Scientist: A tryptophan lies among tyrosines and charged side chains on this face of dynein axonemal light chain 1. What does it take to bind there?

The target is: MAKATTIKEALARWEEKTSQKPSEAREIKLYAQIPPIEKMDASLSTLSNCEKLSLSTNCIEKIANLNGLKNLRILSLGRNNIKNLNGLEAVGDTLEELWISYNFIEKLKGIHVMKKLKILYMSNNLVKDWAEFVKLAELPCLEDLVFVGNPLEEKHSAEGNWVEEATKRVPKLKKLDGTPVIKEDEEEDN

The starting 83-residue minibinder is: MEIEERMKRYLWGFSEEEIKKAEKVIKEFAKKIDPSEKKLTQKEFSELKKLLKKNGFTKDQAEDVLEFVMAMFPVLLKKKKKQ

The predicted pose of the binder on its target:
């Protein structure tokens, strides 16, 4: 019955609340809109100075319209209805941190375009295959991964080998699920 | 310390004192959570929000901290389980 909040409407509310112009702001927080945002519409493309954008806790299904965010470093899309990563390529040259936990992502096709991504929080998604997980090794800067709550992690944690198998496949990781990764020596002796 | 550094990166506009206070609130809250949980329940979400406001955070600040906690929740519980 209630119509979704559009990005344009959310930005207008944000501008009124903060007394800042969206096109000049470095941080824009549009999380938890009531009613929830369902579409990332073209109004997002005007946010040329934005370095941090939050759209978490909405009902977004598709990532879109990020092509104008040429300075974006941090994107939060947690707790939405996102099924794949299509659309992220628009910020692949600048994005350093992606928070996309609690979505419905099964496939990581396209993740390799993220040239600067250092931090990926994608807990509680639907990734179940090592063939998808190994795509994370294609990320040149990835250091910090939170993956707990995906079917793949749950299966291998139950078998007692999640950390060993994950770090073997993505050896550049420095942290996995909040725990430092030891590559050469056992952690306990040091 | 690692949580504090991640908070500094994500929580723009928070002072050092506010970051340390938020970390303390989060740690105390985590002690009350059933370690078998895999995600924050709606009731727990509301309780943490109230607790943050009680500790001097604005509504907006509390919501920002909650966004951080939601991503890190399973990590926070893992440390609790290692006892």
């Amino acid at each position: 019955m209630a119509k979704a909040t559009t990005i344009k409407e959310a930005l207008a509310r944000w501008e009124e609340k903060t007394s800042q112009k969206p096109s000049e702001a470095r941080e824009i927080k549009l999380y938890a809109q009531i009613p929830p945002i369902e579409k990332m519409d073209a109004s997002l493309s005007t946010l040329s100075n934005c370095e941090k954008l939050s759209l978490s806790t909405n009902c977004i299904e598709k990532i879109a319209n990020l092509n104008g965010l040429k300075n974006l470093r941090i994107l939060s899309l947690g707790r939405n209805n996102i099924k794949n990563l299509n659309g992220l390529e628009a910020v692949g040259d600048t994005l350093e941190e992606l928070w996309i936990s609690y979505n419905f992502i099964e496939k990581l096709k396209g993740i390799h375009v993220m040239k600067k991504l250092k931090i990926l929080y994608m807990s509680n998604n639907l990734v179940k295959d090592w063939a998808e997980f190994v795509k994370l090794a294609e990320l040149p800067c990835l250091e910090d991964l939170v993956f707990v709550g995906n079917p793949l992690e749950e299966k291998h944690s139950a078998e007692g080998n999640w950390v060993e198998e994950a770090t073997k496949r993505v050896p550049k990781l420095k942290k996995l699920d909040g725990t430092p990764v030891i590559k050469e020596d056992e952690e306990e002796d040091n | 310390m690692e949580i504090e550094e991640r908070m500094k990166r994500y929580l723009w506009g928070f002072s050092e004192e506010e970051i340390k206070k938020a970390e303390k609130v989060i740690k105390e809250f985590a002690k009350k959570i059933d370690p078998s949980e895999k995600k924050l329940t709606q009731k727990e979400f509301s309780e943490l929000k109230k607790l943050l406001k009680k500790n001097g955070f604005t509504k907006d600040q509390a919501e920002d901290v909650l966004e951080f906690v939601m991503a890190m929740f399973p990590v926070l519980l893992k440390k609790k389980k290692k006892q």

Colleague: Every structure and effect on binding here is a computed estimate, plausible but unmeasured. Each binder mutant is compared with the parent, the best design up to that point.

Scientist: What does Arg6→Lys do in the first helix?

Colleague: Predicted binding is weaker, so arginine stays. Lysine keeps the salt bridge to target Asp144, remains near the like charge of target Lys175, and adds a hydrogen bond to target Tyr121. Binder Trp12 loses contact with target Ile74, which may contribute, but the local contacts don't explain the drop.

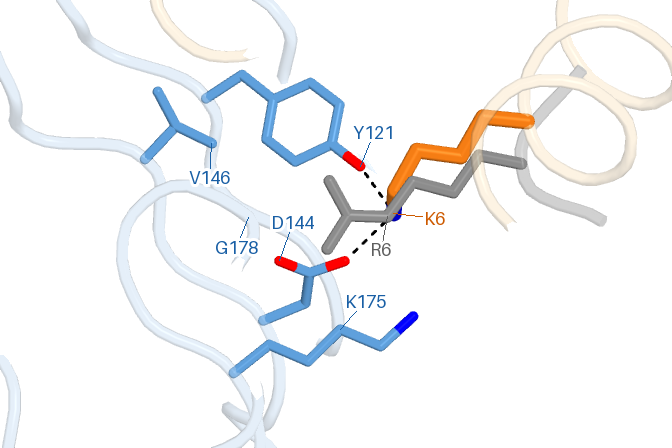
Arg6→Lys near target Tyr121, Asp144 and Lys175, with the old side chain gray, the new one orange and target residues blue. In every panel, a dashed line is a polar contact in that particular model; the text counts only contacts that most of the models share.

Scientist: And Glu67→Tyr with Met72→Asn, in the fourth helix?

Colleague: The pair is computed to be very unfavorable and is dropped. In the parent, Glu67 lies against target Tyr31 and hydrogen-bonds to target Ser56, while Met72 rests on target Tyr121. The mutant cannot be placed reliably on the target. Either a bulky ring replacing the acid or the loss of a nonpolar contact could be responsible.

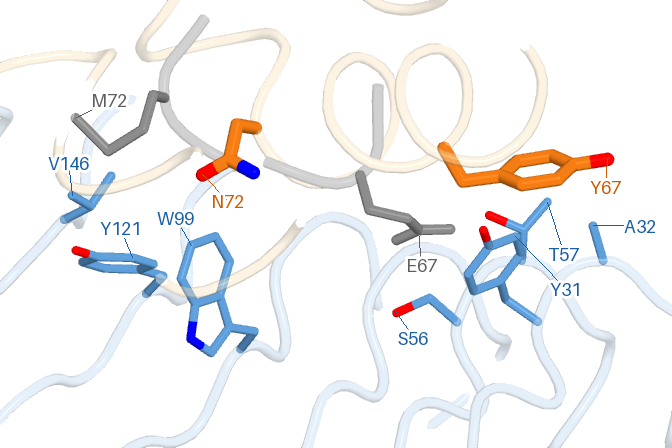
Glu67→Tyr and Met72→Asn, with target Tyr31, Ser56, Trp99 and Tyr121.

Scientist: What about Met70→Thr in the same helix?

Colleague: Predicted binding is about the same, so methionine stays. It touches target Arg79, whereas threonine also meets target Gly78 and Tyr102. Binder Leu40 and Gln42 gain hydrogen bonds too, so extra contacts need not mean a better design.

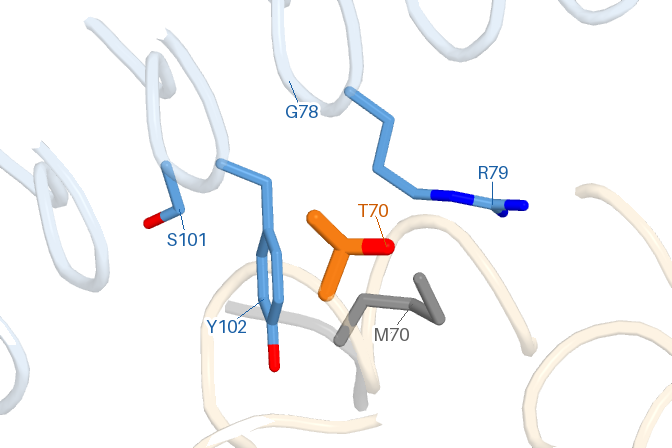
Met70→Thr beside target Gly78, Arg79 and Tyr102.

Scientist: How does Asp60→Trp fare, earlier in that helix?

Colleague: Predicted binding is much weaker, and the parent stands. Asp60 forms a salt bridge with target Lys17, which a large neutral ring cannot replace. That is a likely cause, though the mutant has no dependable bound structure to inspect.

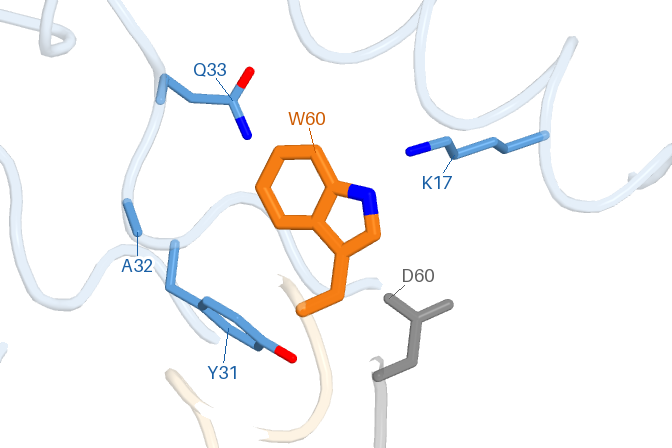
Asp60→Trp near target Lys17 and Tyr31.

Scientist: What happens with Ala71→Asp, also in the fourth helix?

Colleague: Predicted binding is much stronger, and this mutant becomes the parent. Alanine sits against target Trp99 and Tyr121. Aspartate keeps the Trp99 contact and forms a salt bridge with target Arg79, while binder Met72 now reaches Trp99 too. Pairing with the arginine probably outweighs the loss of the bridge between binder Glu2 and target Lys175.

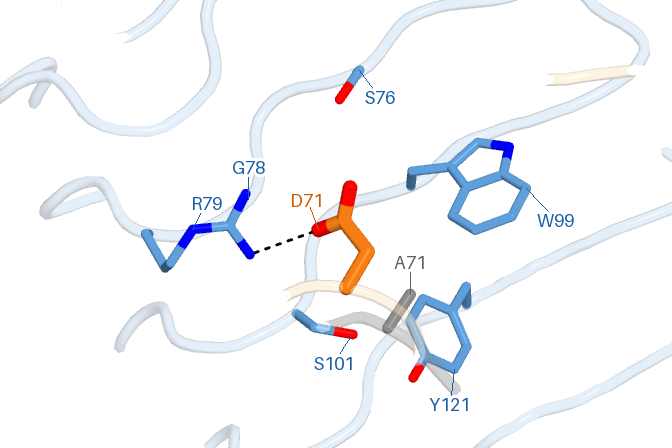
Ala71→Asp among target Arg79, Trp99 and Tyr121.

Scientist: And Glu63→Leu with Glu67→Asp, along that helix?

Colleague: Together they are computed to be favorable, and both carry forward. Leucine lies on target Tyr31, as glutamate does. The shorter Asp67 gives up a hydrogen bond to target Thr57 but keeps its contacts with target Tyr31, Ser56 and Arg79. Binder Tyr10 gains packing against target Lys52 and a hydrogen bond to target Ser76. This mutant alone cannot tell us which mutation helps.

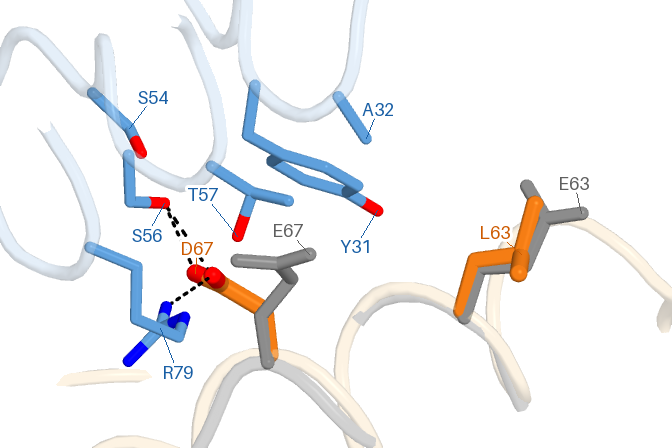
Glu63→Leu and Glu67→Asp, with target Tyr31, Ser56, Thr57 and Arg79.

Scientist: What does Pro74→Ile do, farther along?

Colleague: It makes predicted binding much weaker, so proline stays. Its compact ring fits against target Tyr102, Ser123 and Val148, and isoleucine retains only Val148. Binder Tyr10, Trp12 and Val75 also lose contacts, suggesting that the branched side chain or an altered helix shape disturbs how the whole binder sits.

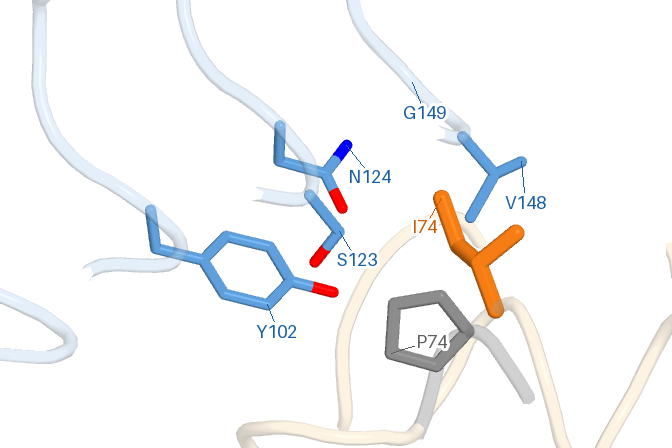
Pro74→Ile near target Tyr102, Ser123 and Val148.

Scientist: How about Arg6→Pro, Leu63→Glu and Lys81→Arg together?

Colleague: Predicted binding is stronger, making this the new parent. Pro6 only grazes target Trp99 and Tyr121. It gives up arginine's hydrogen bond to Tyr121 and salt bridge to target Asp144, but may relieve repulsion from target Lys175. The restored Glu63 still lies on target Tyr31 and adds a backbone hydrogen bond to it. Position 81, near the binder's end, has no lasting contact either way. No single mutation can take the credit.

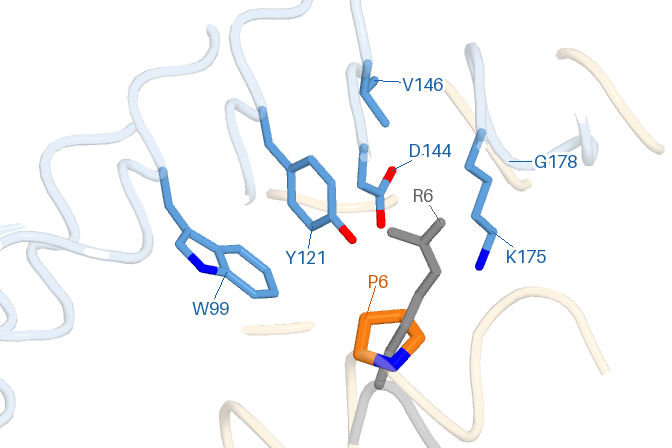
Arg6→Pro near target Trp99, Tyr121, Asp144 and Lys175.

Scientist: What of Phe45→Tyr in the third helix, with Lys78→Leu in the fourth?

Colleague: They are computed to be roughly neutral, and neither is kept. Position 45 is off the interface. Leucine loses lysine's salt bridge to target Asp177 but still touches that residue and target Val148.

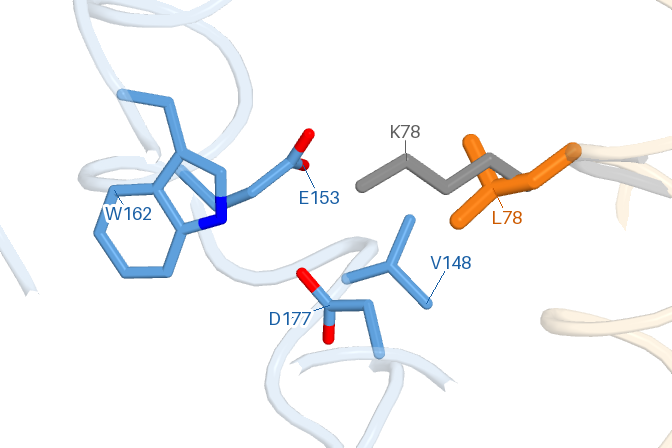
Lys78→Leu beside target Val148 and Asp177.

Scientist: And Lys39→Gln, Lys59→Gln and Lys82→Arg?

Colleague: Predicted binding hardly moves, so the parent stays. In its loop, Gln39 leans on target Tyr102 as lysine does, suggesting that this contact needs no charge. Positions 59 and 82, in the fourth helix, have no steady partner on the target. Binder Lys78 loses its bridge to target Asp177 at no evident cost.

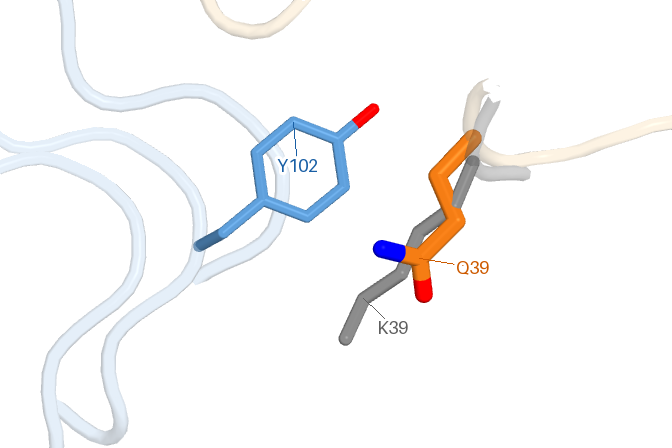
Lys39→Gln beside target Tyr102.

Scientist: What does Phe45→Tyr do alone?

Colleague: It leaves predicted binding essentially unchanged and is not adopted. Neither ring engages the target, so the added hydroxyl has no partner there.

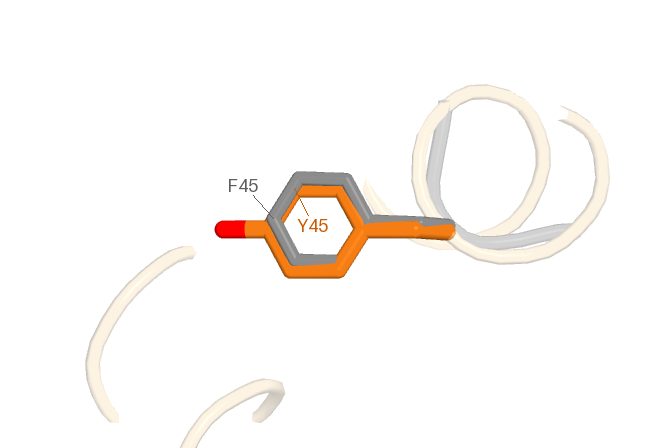
Phe45→Tyr, with no target residue close enough to draw.

Scientist: And Glu44→Gln together with Phe45→Tyr?

Colleague: The computed effect is again neutral, and the parent remains. Both third-helix positions stay clear of the target. Elsewhere, binder Pro74 gains contact with target Val148, while binder Lys78 loses its salt bridge.

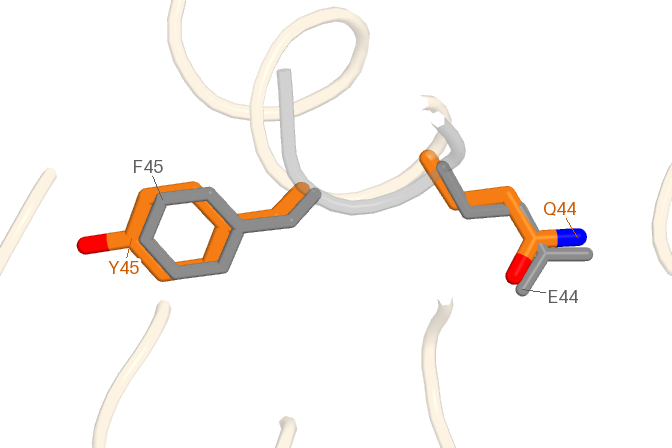
Glu44→Gln and Phe45→Tyr, with no target residue within drawing range.

Scientist: How does Leu77→Met fare, late in the fourth helix?

Colleague: Predicted binding is similar, so leucine stays. One nonpolar side chain replaces another, and neither holds a contact with the target.

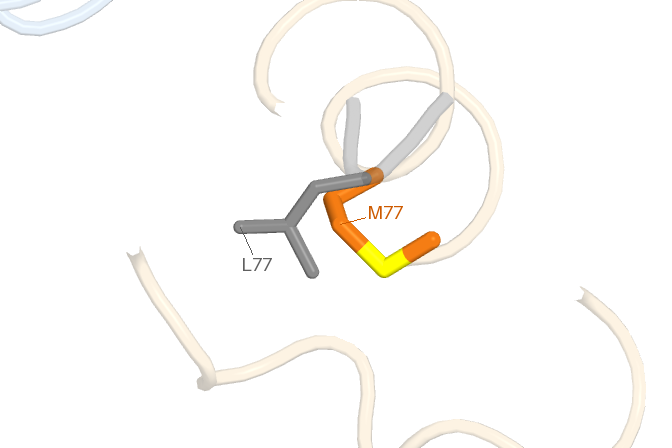
Leu77→Met, with no target residue near enough to show.

Scientist: What if Thr41→Ser, Leu77→Met and Lys82→Arg are combined?

Colleague: There is no appreciable change in predicted binding, and none carries forward. Loop position 41 and helix position 77 remain off the interface. Arg82 gains a hydrogen bond to target Thr179, but a bond so near the chain's end may be worth little.

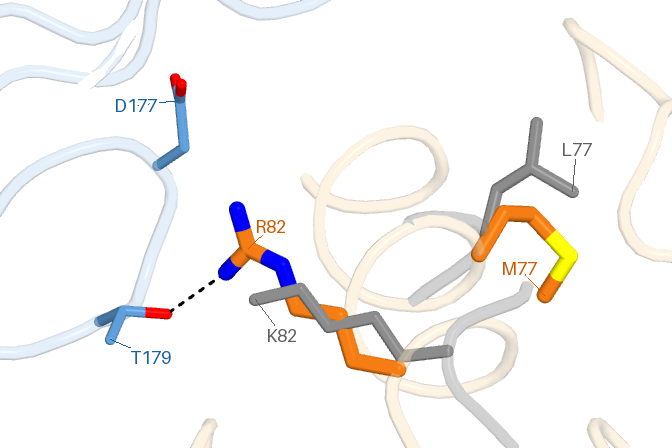
Lys82→Arg and Leu77→Met, with target Asp177 and Thr179.

Scientist: What about Ile19→Ala in the second helix?

Colleague: It is computed to be unfavorable, so isoleucine stays. Neither residue has a steady target contact, yet binder Tyr10 loses its backbone hydrogen bond to target Lys52, even as binder Pro6 and Asp67 gain contacts. The larger side chain may support the binder's own fold and so help position Tyr10.

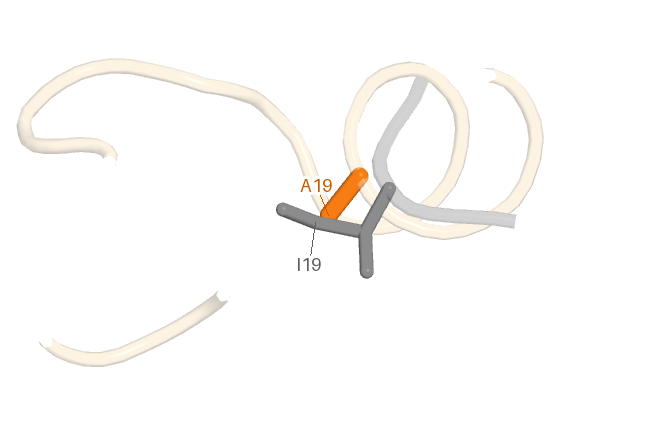
Ile19→Ala, with no target residue close enough to appear.

Scientist: And Lys78→Leu by itself?

Colleague: Predicted binding holds about level, and lysine stays. Leucine keeps the contact with target Val148 and lets go of target Asp177, so that salt bridge appears dispensable.

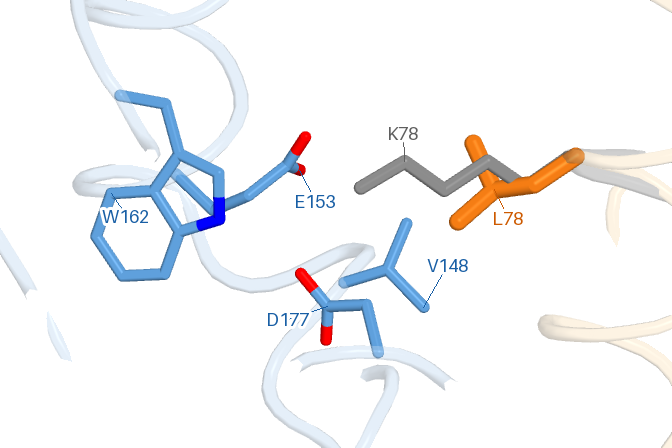
Lys78→Leu near target Val148, Trp162 and Asp177.

Scientist: What do Asp71→Trp and Pro74→Leu do in the fourth helix?

Colleague: They make predicted binding far weaker and are discarded. In the parent, Asp71 pairs with target Arg79 and touches target Trp99, while Pro74 fits against target Tyr102 and Ser123. No trustworthy bound arrangement emerges for the mutant. Lost charge and added bulk are plausible causes, but their shares cannot be separated.

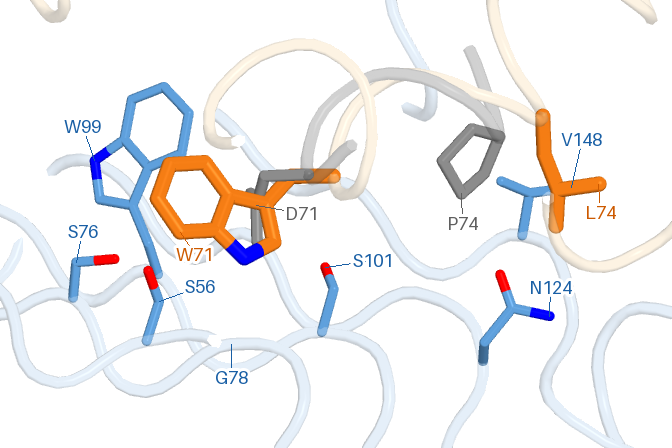
Asp71→Trp and Pro74→Leu, with target Trp99, Ser101 and Val148.

Scientist: How about Asp67→Glu in that helix?

Colleague: Predicted binding is weaker, so aspartate stays. Glutamate keeps the contacts with target Tyr31, Ser56 and Arg79 and adds a hydrogen bond to target Thr57. However, binder Tyr10 loses its packing against target Lys52 and its hydrogen bond to target Ser76, reversing the earlier gains. In this parent, the shorter acid seems to seat the binder better.

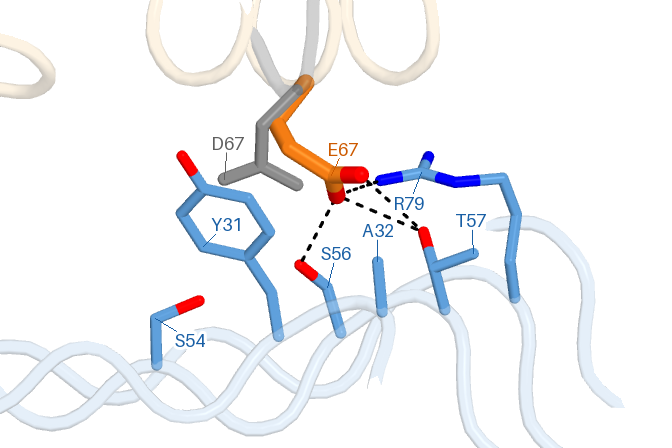
Asp67→Glu among target Tyr31, Ser56, Thr57 and Arg79.

Scientist: Which design comes out best overall?

Colleague: The one carrying Arg6→Pro, Glu67→Asp, Ala71→Asp and Lys81→Arg. Its predicted binding is much stronger than the starting design's, and its interface is modelled with confidence.

Its sequence is: MEIEEPMKRYLWGFSEEEIKKAEKVIKEFAKKIDPSEKKLTQKEFSELKKLLKKNGFTKDQAEDVLDFVMDMFPVLLKKKRKQ

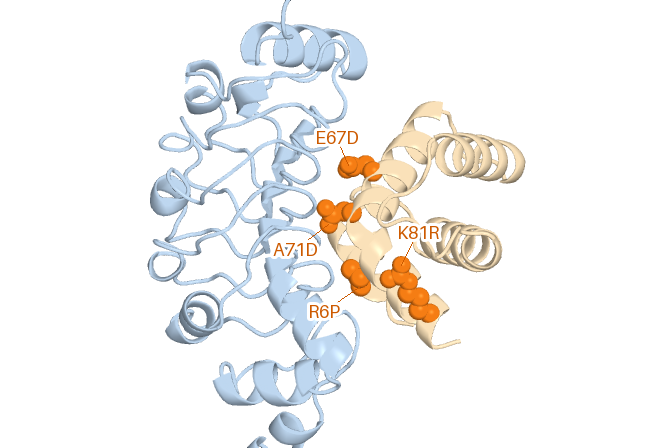
The final complex, with the target pale blue, the binder pale orange and side chains that differ from the start as orange spheres.

Scientist: So what does this target want from a binder?

Colleague: The predictions favor an acidic face on the fourth helix. Asp71 and Asp67 pair with target Arg79, with aspartate preferred to glutamate at 67, while Asp60 and Asp64 meet target Lys17 and Lys29. Nonpolar Phe68 and Met72 cover target Trp99, and compact Pro74 fits beside target Tyr102. Binder Arg9 pairs with target Glu97, and the rings of binder Tyr10 and Trp12 lie against target Lys52, though no mutant tests positions 9, 10, 12, 64 or 68.

The predictions argue against large rings in place of the acids at 60, 67 and 71, although the latter two appear only alongside other mutations. They also disfavor replacing Pro74 with a bulkier side chain or trimming Ile19, even though it lies off the interface. The substitutions at peripheral positions such as 45, 77 and 78 make little computed difference.